Designing a minibinder for a GIY-YIG nuclease

A protein surface that mixes backbone groups, greasy side chains and charges poses a matching problem. A binder must cover the nonpolar parts while offering a new partner to each polar group that it strips of water. The site here lies on a GIY-YIG nuclease family protein from Bacillaceae, and the binder is a 63-residue miniprotein. All structures and binding effects below are computed, and none has been measured.

Target sequence: MYGWLVTDAMIKSSDVGKKGWRTGLPDRGIYRFYNSDGELLYIGWSTVLLERILEHIRGRSSNSKEFHHEISTILITAAKNFDNVFKYNKNVDDVEKLMVRALNPKYNKVFKKGYSNKRKPWK

Starting binder: MKSIEKLVEILRKKGRSEETIEWAVKHFKINEKESIGASPKDRKLIIIGDNGRSAVVDLAELE

Predicted structure:
């Protein structure tokens, strides 16, 4: 099984929201936040990815209120690049959950029970 | 690494600042450590920096 951590876009946090920042970016996928030292802060996913990133950067998300000022770099993996993981019935429950377990980001809360594709269907 | 040298060359040809190139290289190295088994033949890397400017790197050029 090929990996699903491939990076499709790298964005400086200071450039989020500037004219043209959305150019070519996917709007469905996984985002990873890093601080200026390269430490992994947070992993999330969204079907409205660019709006979600804006919310985080601007401090409008409860999930990132604690650390949104630390965000320096955003890496994006487009949803199309991990669809194969969801097609296998051997139960990747949630790509976000798998990545959080594998990469142990600083600010993701301990894996919440019941978090699965059924609650946030991958479309 | 040959892929890193190619990335730097591409970004310089696209007129990206040395600050943005250094930042991109740093996070590309992180990406290589976190990537598992992807085949990038038809894939692109989009880099947003230098005041919202987009640079598109064809991953095949880094092979």
């Amino acid at each position: 099984m090929y990996g699903w951590l491939v990076t499709d876009a790298m964005i400086k946090s200071s450039d989020v929201g500037k004219k043209g920042w959305r150019t070519g970016l996917p709007d469905r996928g996984i985002y990873r936040f890093y601080n200026s030292d390269g430490e992994l802060l947070y992993i999330g996913w969204s079907t409205v990815l660019l709006e979600r990133i804006l919310e985080h950067i601007r401090g409008r998300s409860s999930n990132s209120k604690e650390f949104h000022h630390e965000i320096s770099t955003i890496l994006i993996t487009a949803a199309k690049n991990f669809d194969n993981v969801f097609k296998y019935n051997k139960n990747v429950d949630d790509v976000e959950k798998l990545m959080v377990r594998a990469l142990n980001p600083k600010y993701n809360k301990v894996f919440k029970k019941g978090y699965s594709n059924k609650r946030k269907p991958w479309k | 690494m040959k892929s890193i040298e190619k990335l730097v060359e591409i970004l310089r040809k696209k007129g990206r600042s040395e600050e943005t190139i250094e930042w991109a290289v740093k996070h590309f190295k992180i990406n290589e450590k976190e990537s598992i088994g992807a085949s990038p033949k038809d894939r692109k890397l989009i880099i947003i920096g230098d005041n919202g400017r987009s640079a598109v790197v064809d991953l095949a050029e880094l092979e």

In the starting model, the binder's first strand pairs with the target strand running from D8 to K12, while its second helix lies across target M10, Y34 and T73. Each mutant makes one or more swaps in the parent sequence, meaning the best binder so far.

Does binding to the target get worse or better with E34K?

Prediction: Much worse, most likely. In the parent's second helix, E34 forms a salt bridge with target R32, hydrogen bonds to target Y34 and rests against target L103. The mutant has no reliable bound structure, plausibly because lysine puts a positive charge beside the arginine. The swap is dropped.

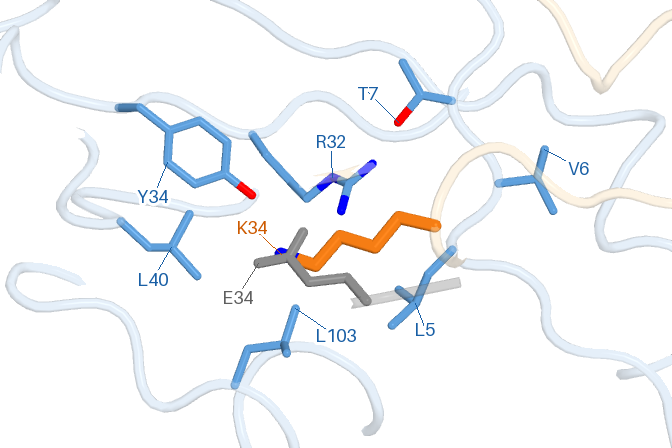
E34K overlaid on the parent's pose near target R32, Y34 and L103, with the old side chain gray, the new one orange and target residues blue. Throughout, dashed lines are the polar contacts of just the one model drawn; the description keeps to bonds found in a majority of the models.

True or false: G37S would boost the binder's affinity for the target.

Prediction: False; computed affinity falls steeply, and glycine stays. Binder G37 sits in a loop and makes no lasting contact with the target, so contacts do not explain why the mutant cannot be placed with confidence. The loop may need a backbone shape that glycine adopts most easily.

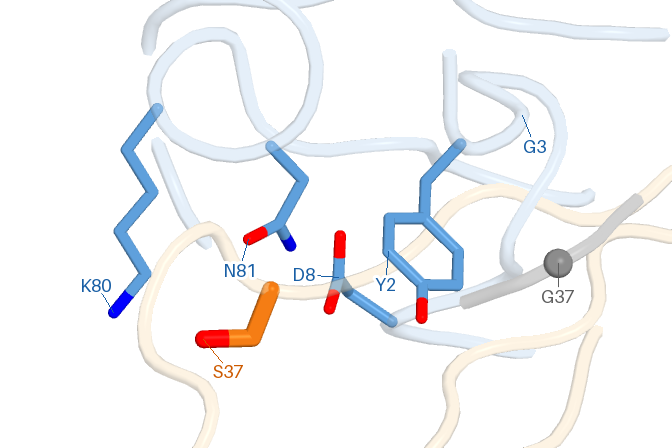
G37S on the parent's pose, near target Y2, G3 and N81.

Is L45F+G52L a neutral change as far as binding goes?

Prediction: No, it is expected to be very detrimental. The parent's strand residue L45 lies against target T7, A9 and M10, and the backbone of its loop residue G52 hydrogen bonds to target D15. With both enlarged, no convincing complex emerges. Crowding is possible, but this pair alone cannot show where, and it is discarded.

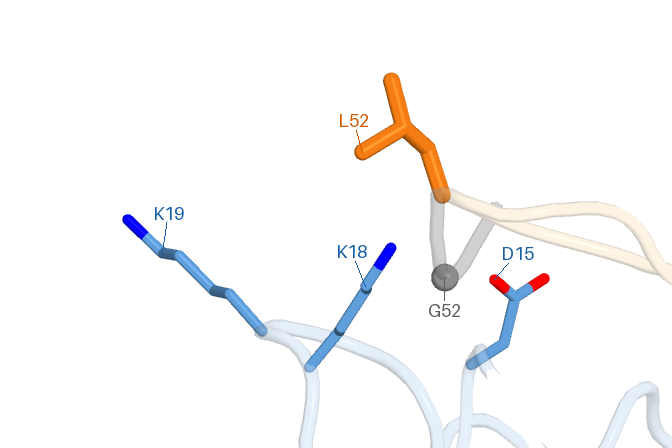
G52L on the parent's pose, near target D15, K18 and K19.

Does H27L make binding worse or better?

Prediction: Most likely neither, so histidine stays. On the binder's second helix, H27 touches target Y34 and T73 and hydrogen bonds to the latter. Leucine keeps the T73 packing and reaches target M10, but loses the bond and the Y34 contact. Binder S35 also gains a hydrogen bond to the backbone of target L5. Gains and losses appear to cancel.

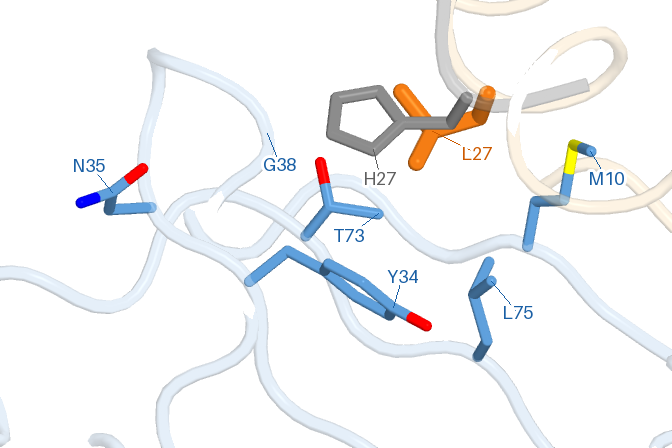
H27L among target M10, Y34 and T73.

True or false: I47T would strengthen binding.

Prediction: False; modelled affinity goes down, and isoleucine is retained. Binder I47 only grazes target M10, whereas T47 pairs its backbone with target D8 and M10 and touches A9, a role that binder I46 plays in the parent. The binder shifts, and despite new contacts, including a hydrogen bond from its T20 to target K12, its R43 leaves target V6 and its L45 leaves target T7 and A9. The strand seems to slip into a poorer alignment.

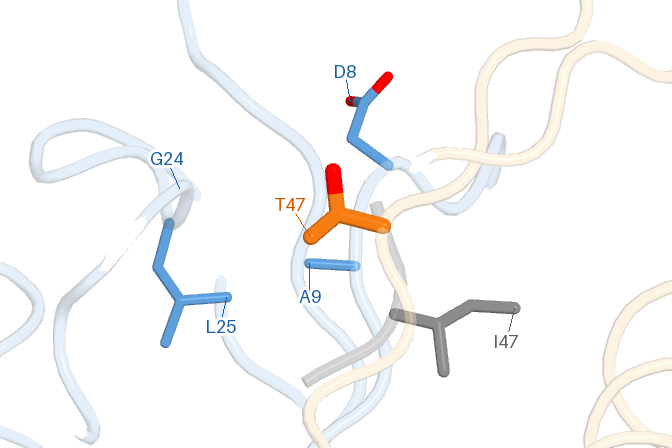
I47T near target D8, A9, G24 and L25, with the parent overlaid on the mutant's pose.

Does I30L+E34Q leave binding unchanged?

Prediction: No, it is computed to be far worse, and neither swap is kept. In the parent helix, I30 rests on target G38 and E34 pairs with target R32. Leucine changes the branching, glutamine removes the charge, and the mutant finds no dependable placement. The missing salt bridge is a reasonable suspect, though the two effects cannot be separated.

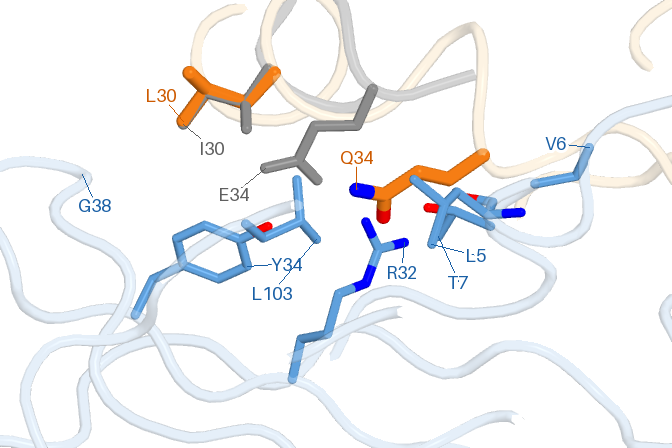
I30L+E34Q on the parent's pose, near target R32, Y34 and G38.

Is binding worse or better with E19Y+L45Y?

Prediction: Far worse, most likely, so the parent sequence stands. Binder E19, on the second helix, makes a salt bridge with target K12 that tyrosine cannot reproduce. The other tyrosine brings a large, polar-tipped ring to where binder L45 meets target T7, A9 and M10. Either could explain why the modelled complex becomes uncertain.

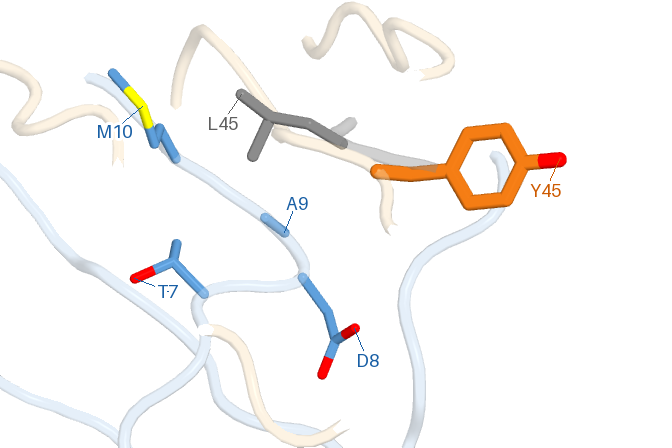
L45Y on the parent's pose, beside target T7, A9 and M10.

True or false: W23D+G37V would raise affinity.

Prediction: False; expected affinity drops sharply, with no clear binding arrangement. The parent's helix residue W23 covers target M10, I11, K12 and T73 and hydrogen bonds to T73. Aspartate replaces that broad ring with a small charged group, while valine alters the loop glycine that already proved sensitive. Both may contribute, and both are dropped.

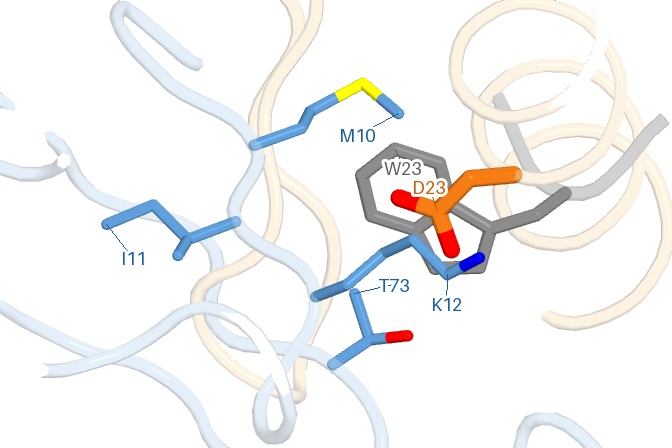
W23D on the parent's pose, against target M10, I11, K12 and T73.

Is E34R neutral for binding?

Prediction: No, it is modelled as strongly detrimental, and glutamate stays. Arginine can form hydrogen bonds, but it cannot replace the salt bridge from binder E34 to target R32, and the mutant is not reliably placed. Lysine and arginine giving the same result suggests that the sign of the charge matters here.

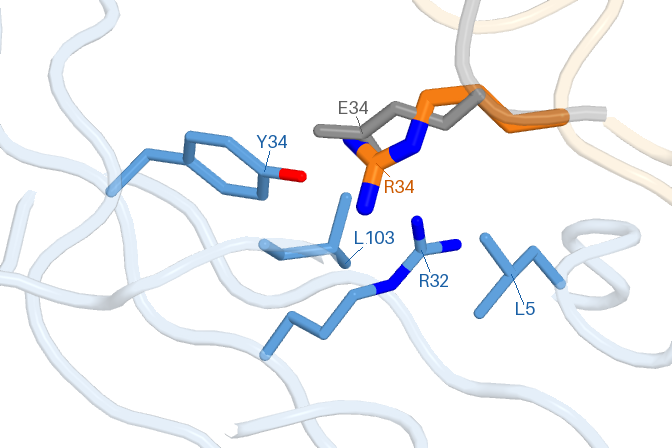
E34R on the parent's pose, near target R32, Y34 and L103.

Does binding get worse or better with W23T+E34F?

Prediction: Much worse, most likely, and the pair is set aside. Threonine is too small to span target M10 through K12 and T73 as binder W23 does. Phenylalanine might suit target L103, but offers no charge to target R32. No credible complex results, and the blame cannot be divided.

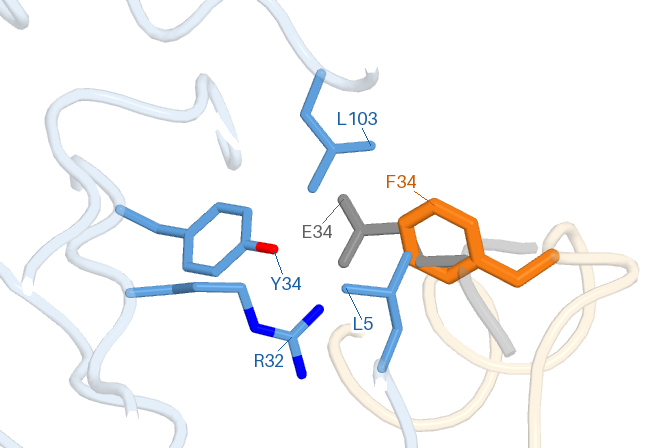
E34F on the parent's pose, near target L5, R32, Y34 and L103.

True or false: I46L would tighten binding.

Prediction: False; computed affinity falls a long way, so isoleucine remains. Binder I46 makes backbone hydrogen bonds with target D8 and M10 and fits against target A9, G24 and L25. Leucine is the same size, yet the mutant has no settled position. Isoleucine branches next to the backbone, which favors strands, so its shape may support both pairing and packing.

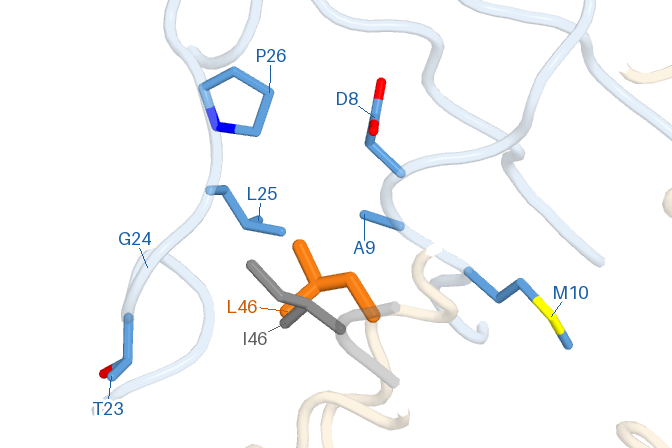
I46L on the parent's pose, among target D8, A9, M10, G24 and L25.

Is H27Y a neutral change for binding?

Prediction: No, it is expected to be highly beneficial. Tyrosine keeps histidine's packing against target Y34 and T73 and extends to target G38. It trades the hydrogen bond to T73 for bonds to target S72 and the backbone of target N35. The longer side chain probably fits this patch more fully than histidine or leucine. H27Y enters the parent sequence.

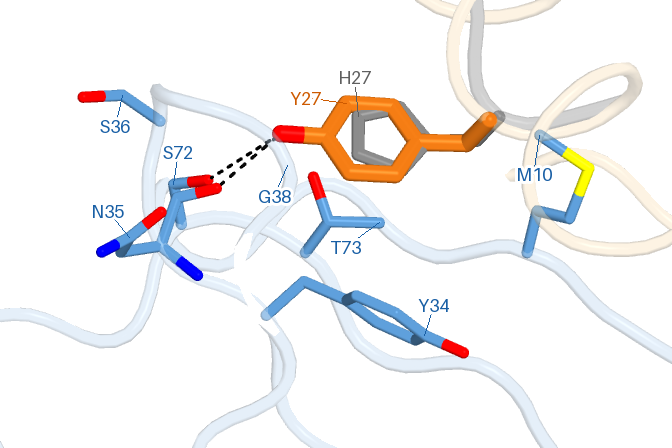
H27Y with target Y34, N35, G38, S72 and T73.

On this new parent, does L45F make binding worse or better?

Prediction: Most likely neither, and leucine stays. Phenylalanine keeps the strand's contacts with target T7 and M10 but loses A9, while binder Y27 picks up target M10. This tolerance points toward G52L as the trouble in L45F+G52L, although the parent has since changed.

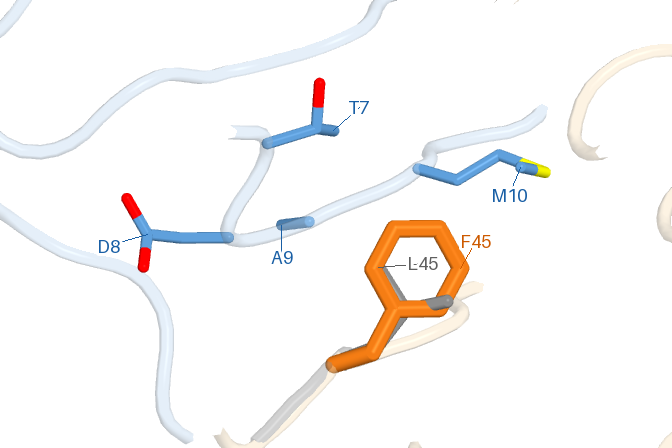
L45F beside target T7, D8, A9 and M10.

True or false: Y27T+I46F would boost affinity.

Prediction: False; modelled affinity goes down, and the pair is dropped. Binder T27 touches target M10 and T73 but lacks tyrosine's hydrogen bonds and its contacts with target Y34 and G38. Binder F46 preserves the strand pairing but loses target L25, and a hydrogen bond from binder N31 to target R32 disappears. Either swap could be responsible.

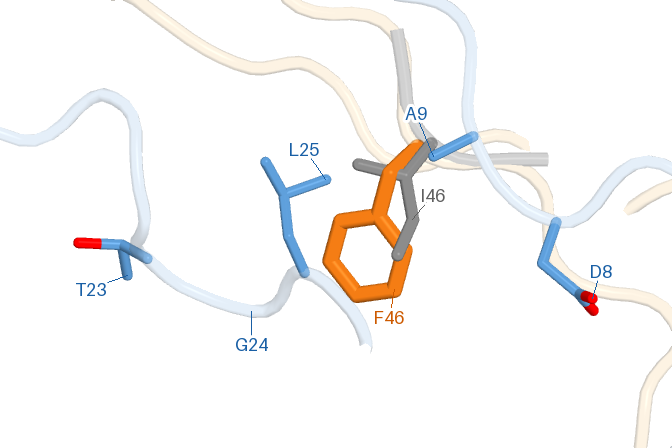
I46F near target A9, G24 and L25.

Does S54F leave binding as it is?

Prediction: No, it is computed to be much weaker, so serine stays. Binder S54, on the second strand, sits against target T23. With phenylalanine there, no trustworthy bound structure appears, perhaps because the gap is too narrow for a ring.

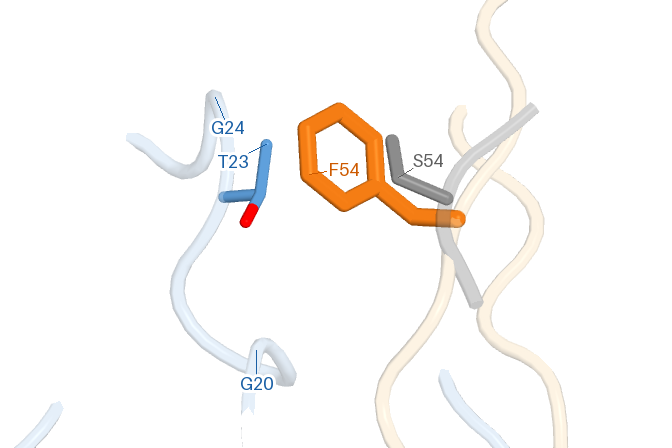
S54F on the parent's pose, near target G20, T23 and G24.

Is binding worse or better with Y27I?

Prediction: Most likely neither, and tyrosine is retained. Isoleucine gives up the hydrogen bonds to target N35 and S72 and settles against target M10, T73 and L75, while binder S35 bonds to the backbone of target L5. Tyrosine's hydrogen bonds therefore seem replaceable. Reaching L75, which neither leucine nor threonine does, may compensate.

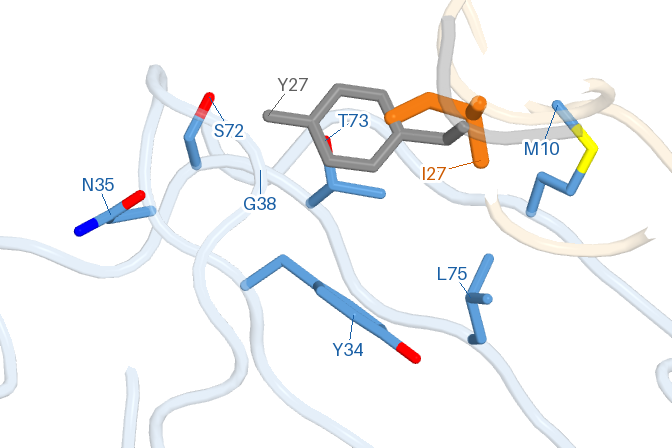
Y27I among target M10, Y34, T73 and L75.

True or false: P40Y+G52A would increase affinity.

Prediction: True, expected affinity goes up, and both loop swaps join the parent sequence. Binder A52 keeps glycine's backbone hydrogen bond to target D15 and adds packing against target D15 and W21. Binder P40 only brushes target V6, and Y40 makes no persistent contact. Elsewhere, binder Y27 gains target M10 and binder S35 bonds to target L5, while binder G49 loses its bond to D15. Alanine's methyl group may fill a space too small for leucine, but neither swap is tested alone.

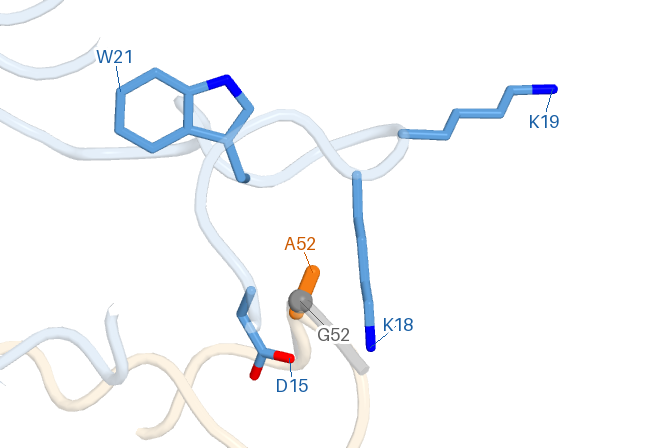
G52A with target D15, K18, K19 and W21.

Is I30G+L59V neutral as far as binding goes?

Prediction: No, it is modelled as severely detrimental, and the pair is discarded. Binder I30 now lies against target Y34 and G38, whereas the loop residue L59 has no regular partner on the target. The mutant's placement is uncertain. Glycine removes the side chain and may loosen the helix, though an effect of L59V on the fold cannot be excluded.

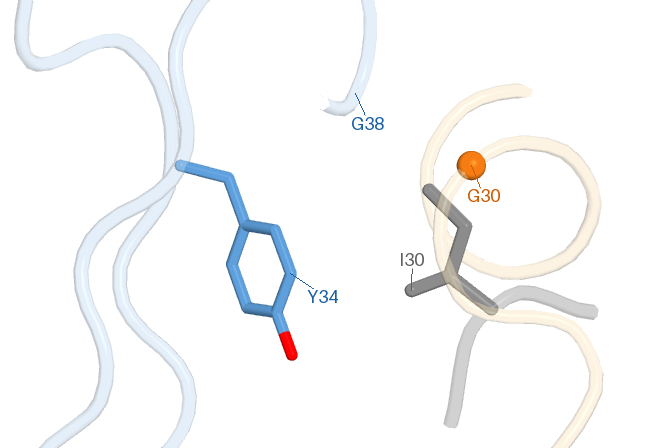
I30G on the parent's pose, beside target Y34 and G38.

Does binding get worse or better with S39Y?

Prediction: Far worse, most likely, so serine remains. Binder S39 is a loop residue without a stable target contact, and the mutant yields no reliable complex, so contacts offer no explanation. A bulky ring might crowd the target or distort the loop.

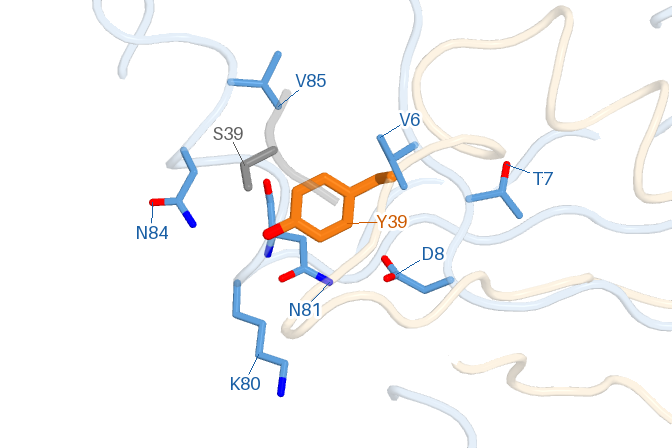
S39Y on the parent's pose, near target V6, D8, N81 and N84.

The best design overall is H27Y+P40Y+G52A, which has a confidently modelled interface and is predicted to bind far better than the starting binder.

Final sequence: MKSIEKLVEILRKKGRSEETIEWAVKYFKINEKESIGASYKDRKLIIIGDNARSAVVDLAELE

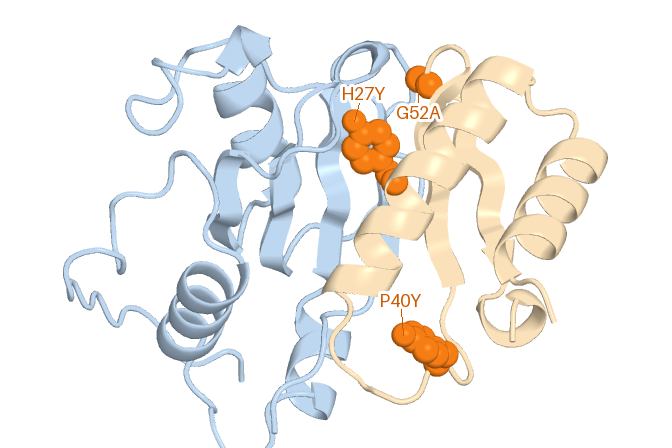
The whole final complex, with the target pale blue, the binder pale orange and the side chains from H27Y+P40Y+G52A as orange spheres.

Against this target, the predictions favor a binder that pairs a strand with target D8 through K12 and lays a helix alongside. On the strand, binder I46 and I48 supply backbone hydrogen bonds and nonpolar packing. Isoleucine is preferred at binder positions 46 and 47, while 45 accepts leucine or phenylalanine. On the helix, the models favor glutamate at 34, facing target R32, and a side chain at 27 that reaches well across its patch, either tyrosine with its hydrogen bonds or isoleucine with its nonpolar contacts. Binder E19, W23 and I30 appear worth keeping, as does alanine at 52 together with Y40, although that evidence comes from paired swaps.

The predictions argue against a positive charge at binder position 34, leucine at 46, large rings at 39 or 54, probably bulk at 52, and replacing G37. Even a conservative swap, or one in a loop with no lasting target contact, can carry a large predicted cost.